# Single Substitutions in a Minibinder against a YdbS-like PH Domain

The target is a YdbS-like PH domain-containing protein from Actinomycetota.

Target sequence: MEHNRPLAQGAGTNVVVNVYPDRVELVSGWQGQNVVAVGLRQVVDATVRGVINATLIIETNDGRRMDVERMALPDARQVKEAIERQKKTAGLYE

Starting binder, the first template: SAEERLRKAFKLLDEVLEIVEKLEKGEATIEDIVEAFKKLIEARATISKEAKKNPDYLVNGVTLKTLPKMEKNFAGLVVEEVKKFLIANQ

Predicted structure:
Amino acid sequence: MEHNRPLAQGAGTNVVVNVYPDRVELVSGWQGQNVVAVGLRQVVDATVRGVINATLIIETNDGRRMDVERMALPDARQVKEAIERQKKTAGLYE
Amino acid sequence: SAEERLRKAFKLLDEVLEIVEKLEKGEATIEDIVEAFKKLIEARATISKEAKKNPDYLVNGVTLKTLPKMEKNFAGLVVEEVKKFLIANQ
């Protein structure tokens, strides 16, 4: 499967959010040493808070909450939109 | 190679993070602060050059065009922590 290039990518401080057709990955650490992946079926909500130092908040159906802080607002918004688009494409909203 | 230069830059940024931890504990020195900014400047130079050459190239799950954004966000955090540290140690 050719999922090595994300559909969307947004930057925090030493964390990047990658959106793939089937999942969201949080890669943290400057050398990519920590990867947390969440399947799109598990994502309940993706919200953006703040303007200058935006926070992307991803909530899962098992009660996890993952915050990516200090994002530029356009980055946070385009990642949120990519997650929503992929959920719609996969029919996960109903 | 580009990957070796980026790896060195990433190590510099990890070292800056260690200095941020010292700032948060109130244990940093002025020399630590100077060192942190020297490392940030060096890492930024490397990241900027490599991002211009191959902006869509992927290293450690991150495209090179995104690295300058991450570094800028991180540098902002460092500046904030230095300001807090200096005010607290008046």

No laboratory measurements were used; the structures and the effects on binding described here are all computational predictions.

Step 1. The first substitution was F74V, in helix 3 of the binder. In the template, Phe74 packed against the target's Thr13 and Trp30. The variant underperformed the template by a wide margin in silico, so the template was kept. The model gave no reliable placement for Val74, and its contacts cannot be read. A likely reason is that valine, smaller and without an aromatic ring, covers less of Trp30.

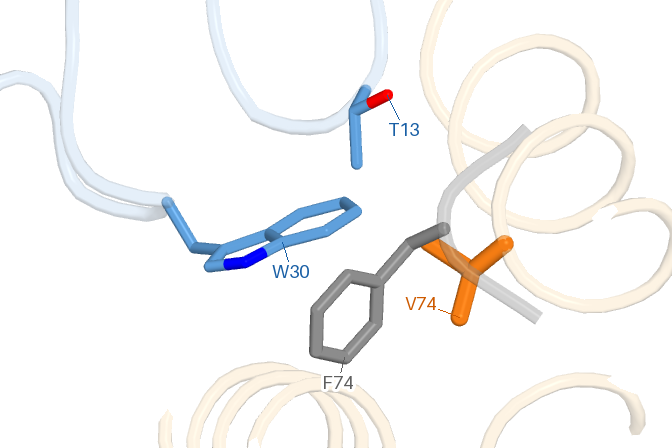
Close-up of F74V, with the old side chain in gray, the new one in orange and the target's Thr13 and Trp30 in blue. These views use one predicted model apiece and draw its polar contacts as dashes; only those that persist from model to model count as bonds in the text.

Step 2. Next came V62H, in the loop that precedes helix 3. Val62 had packed against the target's Val16, one nonpolar side chain against another. In silico, the histidine variant fell far short of the template, which again stayed in place. The predicted pose was too uncertain to show what His62 would touch. The loss may reflect the poor match between a polar ring and a nonpolar neighbor.

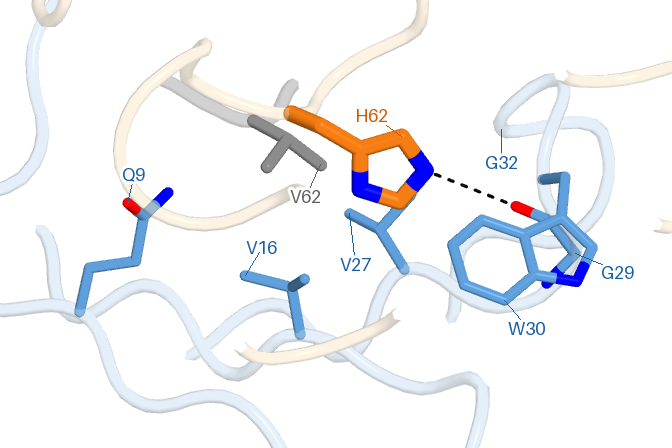
Close-up of V62H, with the target's Gln9, Val16, Val27, Gly29, Trp30 and Gly32.

Step 3. The substitution F74D returned to helix 3, where Phe74 still packed against the target's Thr13 and Trp30. This variant also underperformed in silico, though not by the wide margin of F74V, and it was not carried forward. Asp74 kept packing against Trp30 and formed a hydrogen bond to it, but the contact with Thr13 was gone. The whole pose shifted: the binder's Phe10 came away from Trp30 and Met70 from Ala11, while Leu40 moved onto Trp30. Aspartate is small and charged, so it probably replaces the nonpolar aromatic surface of phenylalanine poorly, even with a new hydrogen bond.

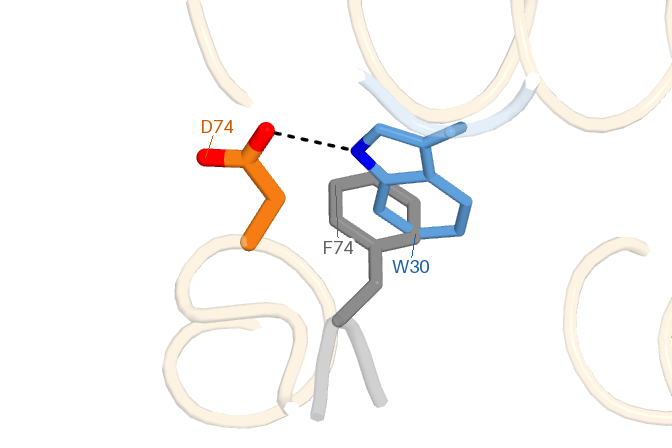
Close-up of F74D, with the old binder laid onto the new pose, beside the target's Trp30.

Step 4. T63S changed a loop residue just before helix 3. Thr63 had made hydrogen bonds to the target's Gln9 through both its backbone and its side chain. The serine variant outperformed the template in silico and became the new template. Ser63 kept only the backbone hydrogen bond. Elsewhere, the binder's Leu58 now packed against Arg5 and Met70 against Thr13. Serine is the smaller residue and still polar, but the contacts at this position do not explain the gain, since one of them was lost.

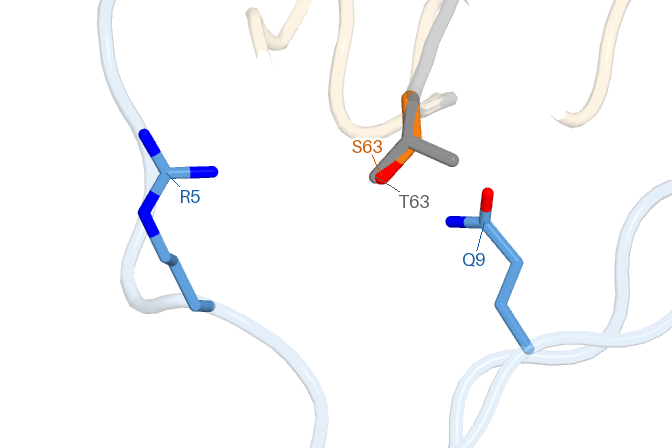
Close-up of T63S, with the target's Arg5 and Gln9.

Step 5. In helix 1, F10L replaced an aromatic side chain with a branched nonpolar one. Phe10 had packed against the target's Trp30 and Gln31. The variant greatly underperformed the template in silico, and the template did not change. Leu10 still packed against Trp30 but no longer against Gln31. Nearby, the binder's Asp14 gained contacts with Trp30, Gln31 and Gln33, while Met70 lost its packing on Thr13 and Asn14, and Asn73 lost its hydrogen bond to the backbone of Ala11. The missing aromatic ring is the likeliest cause.

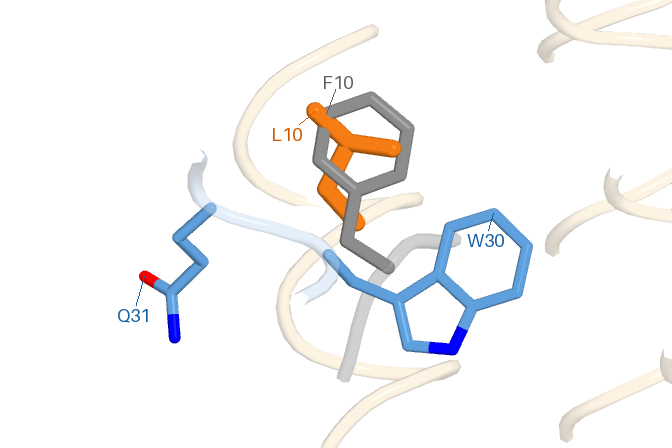
Close-up of F10L, with the target's Trp30 and Gln31.

Step 6. E3I lay near the start of helix 1, where Glu3 had no lasting contact with the target. The substitution exchanged a negative charge for a nonpolar side chain. It outperformed the template in silico and was carried forward. Ile3 made no lasting contact either. The recorded changes were distant: the binder's Val62 gained packing on Val27, and Asn60 lost packing on Gln31. These contacts do not account for the improvement, and its cause remains open.

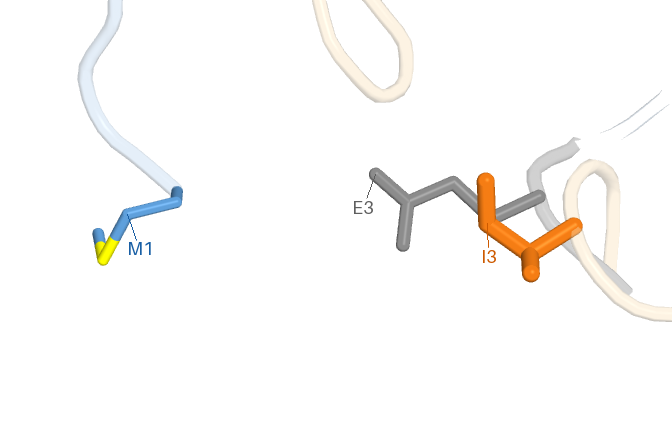
Close-up of E3I, with the target's Met1.

Step 7. M70R placed a long, positively charged side chain in the middle of helix 3. Met70 had packed against the target's Thr13, Asn14, Val15, Val16 and Trp30. In silico the variant was much the weaker of the two, and the template stood. No dependable pose emerged for Arg70, so its contacts are unknown. A charge set among largely nonpolar neighbors is a plausible reason.

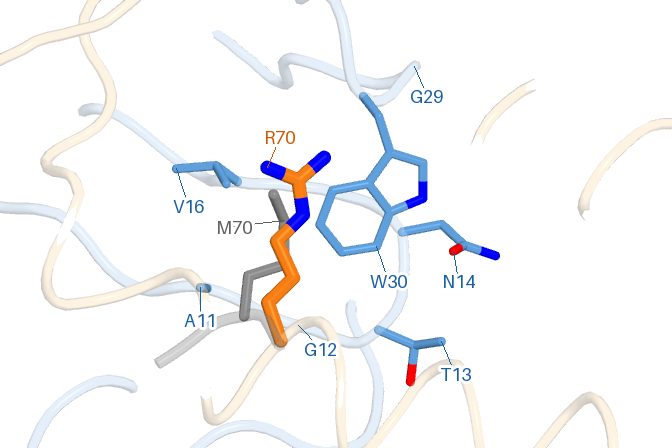
Close-up of M70R, with the target's Ala11, Gly12, Thr13, Asn14, Val16, Gly29 and Trp30.

Step 8. G61L gave a side chain to a loop residue that had none. The backbone of Gly61 had formed hydrogen bonds to the target's Gln9 and Asn18. The leucine variant underperformed severely in silico and was set aside. Its pose was not predicted with confidence, so it is unclear whether those hydrogen bonds survived. Leucine's bulk may not fit where the backbone lies so close to the target.

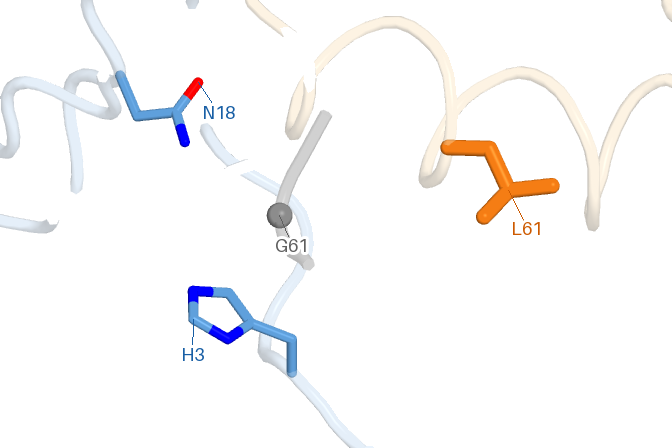
Close-up of G61L, with the variant laid onto the earlier design's pose, beside the target's His3 and Asn18.

Step 9. E80D, toward the end of helix 3, kept the negative charge but shortened the side chain. Glu80 had formed a salt bridge with the target's Arg70. The variant outperformed the template in silico and replaced it. Asp80 made the same salt bridge, as expected of another acid. Why the shorter acid did better is not visible in the contacts.

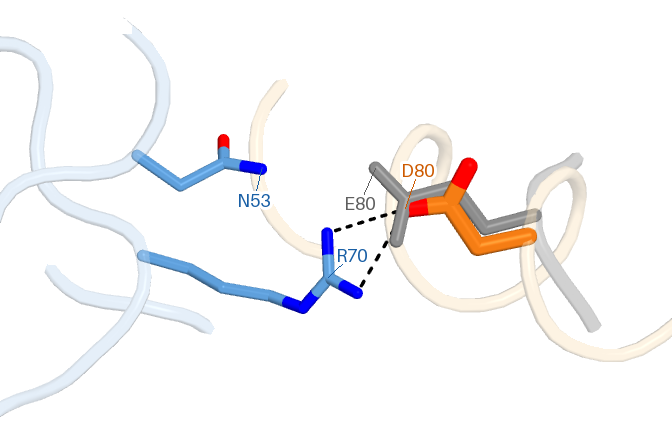
Close-up of E80D, with the target's Asn53 and Arg70.

Step 10. L77K exchanged a nonpolar residue of helix 3 for a positively charged one. Leu77 had packed against the target's Thr13 and Arg70. The lysine variant underperformed the template in silico, and the template was retained. Lys77 touched the same two residues. Elsewhere, the binder's Asp14 and Ser63 gained hydrogen bonds to Gln33 and Gln9, while Val62 lost Val27 and Asn73 lost its packing on Thr13. Lysine and Arg70 carry like charges, and their repulsion may have outweighed the contacts that remained.

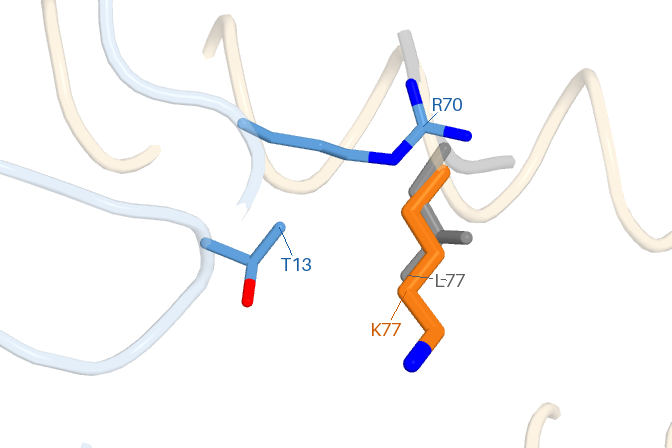
Close-up of L77K, with the target's Thr13 and Arg70.

Step 11. F10M tested a flexible nonpolar side chain in helix 1, where Phe10 packed against the target's Trp30 and Gln31. It underperformed in silico, leaving the template as it was. Met10 held on to Trp30 but lost Gln31. The binder's Asp14 and Asn60 picked up contacts with the target, including Gln33 and Gln31, whereas Val62 lost Val27. As with leucine at this position, the absence of an aromatic ring probably matters.

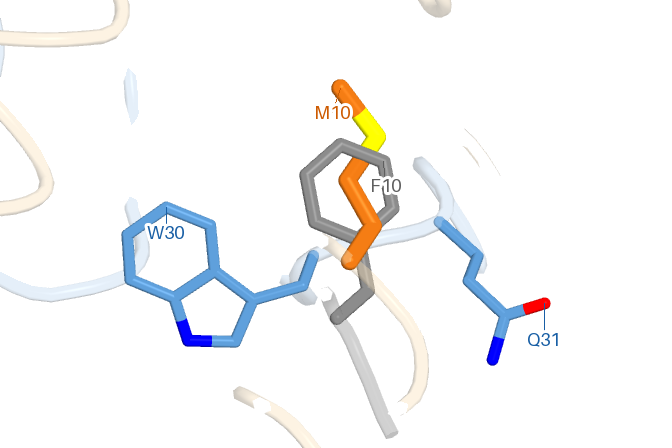
Close-up of F10M, with the target's Trp30 and Gln31.

Step 12. N73Q lengthened a side chain in helix 3 while preserving its amide group. The side chain of Asn73 had formed hydrogen bonds to the backbone of the target's Ala11, Gly12 and Arg70, and it also packed against Gly12 and Thr13. The variant did far worse than the template in silico and was not adopted. Its placement could not be trusted, so no contacts can be assigned to Gln73. The amide is the same, which points to the extra length as the likely problem.

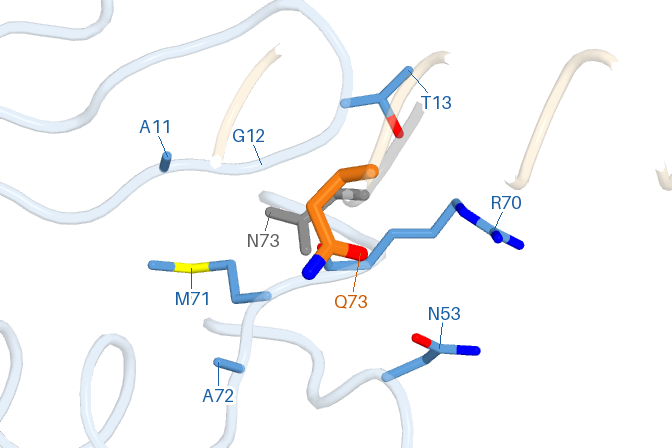
Close-up of N73Q, with the target's Ala11, Gly12, Thr13, Asn53, Arg70, Met71 and Ala72.

Step 13. M70R was tried again, now in a template that carried Asp80. Met70 packed against the target's Thr13, Asn14, Val15, Val16 and Trp30, as before. Once more the variant underperformed by a wide margin in silico, and the template held. This time a pose could be read: Arg70 packed against Ala11, Val16 and Trp30 and formed a hydrogen bond to the backbone of Gly29. Meanwhile, Val62 lost Val27, and Asn73 lost both its hydrogen bond to the backbone of Gly12 and its packing on Thr13. The new hydrogen bond apparently did not repay the cost of a charge in a largely nonpolar setting.

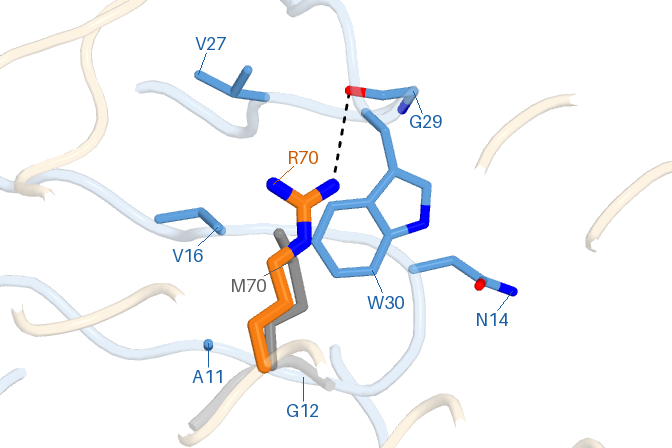
Close-up of M70R in the later template, with the target's Ala11, Gly12, Asn14, Val16, Val27, Gly29 and Trp30.

Step 14. F74H kept an aromatic ring in helix 3 but made it smaller and more polar. Phe74 had packed against the target's Thr13 and Trp30. In silico, the histidine variant trailed the template badly, and nothing was carried forward. The model offered no firm position for His74. Its polarity is a likely handicap, which suggests that a ring alone is not enough here.

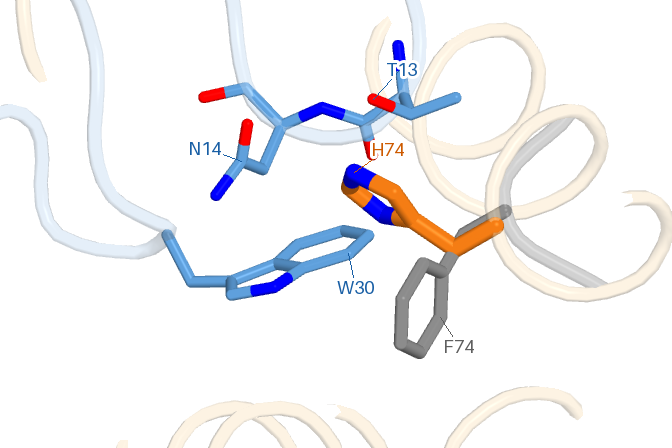
Close-up of F74H, with the variant laid onto the earlier design's pose, beside the target's Thr13, Asn14 and Trp30.

Step 15. N60S shortened a polar side chain in the loop before helix 3. The side chain of Asn60 had formed a hydrogen bond to the backbone of the target's Gln31. The variant performed about as well as the template in silico, and the template was kept. Ser60 made only marginal contact with Val27, Gln31 and Gly32. The side chain of Ser63 gained a hydrogen bond to Gln9, while Val62 lost Val27. The new hydrogen bond may have offset the lost one.

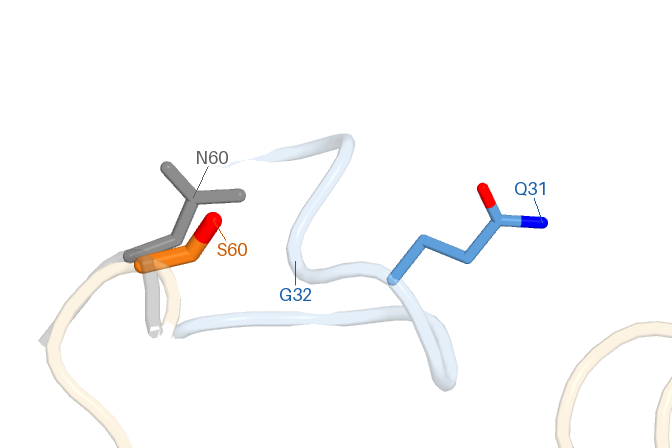
Close-up of N60S, with the target's Gln31 and Gly32.

Step 16. F10L was repeated in the template that carried Ile3 and Asp80 as well as Ser63. Phe10 again packed against the target's Trp30 and Gln31. The variant underperformed in silico, by less than in step 5, and the template stayed. Leu10 kept Trp30 and lost Gln31. The binder's Asp14 and Asn60 gained contacts with Trp30 or Gln31, but Val62 lost Val27. The missing aromatic ring again offers a reasonable explanation.

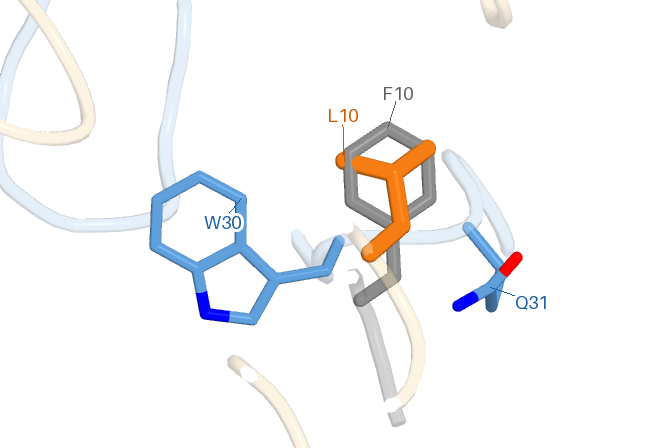
Close-up of F10L in the later template, with the target's Trp30 and Gln31.

The best design was therefore the template set in step 9, which combines T63S, E3I and E80D. It greatly outperformed the starting binder in silico.

Best design: SAIERLRKAFKLLDEVLEIVEKLEKGEATIEDIVEAFKKLIEARATISKEAKKNPDYLVNGVSLKTLPKMEKNFAGLVVDEVKKFLIANQ

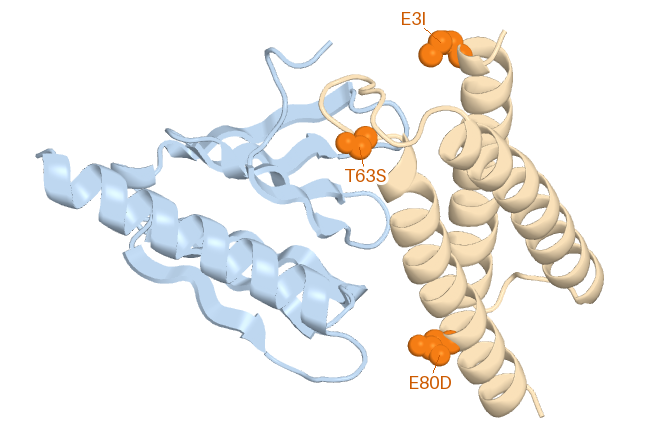
The whole complex of the best design, with the target in pale blue, the binder in pale orange and the side chains that differ from the start as orange spheres.

What this target wants from a binder, as far as the predictions show, is a nonpolar, partly aromatic face against Trp30. They favor phenylalanine at binder positions 10 and 74: leucine and methionine fell short at the first, and valine, aspartate and histidine at the second. Position 70 favors methionine, which reaches Trp30 and the nearby strand residues, while arginine failed there twice. Position 62 favors valine over histidine beside Val16 and Val27.

Around this face, fit and charge matter. The predictions favor glycine at 61, where the backbone bonds to Gln9 and Asn18, and asparagine at 73, whose side chain bonds to the target's backbone; leucine and glutamine, both larger, did badly there. Near the target's Arg70, they favor an acid at 80, aspartate over glutamate, and leucine rather than lysine at 77. Position 60 tolerated serine.

The gains from serine at 63 and isoleucine at 3 are predicted but unexplained, so they are weaker guides to general rules. The changes to avoid are polar or charged residues in the nonpolar face, added bulk at 61 or 73, and a positive charge beside Arg70.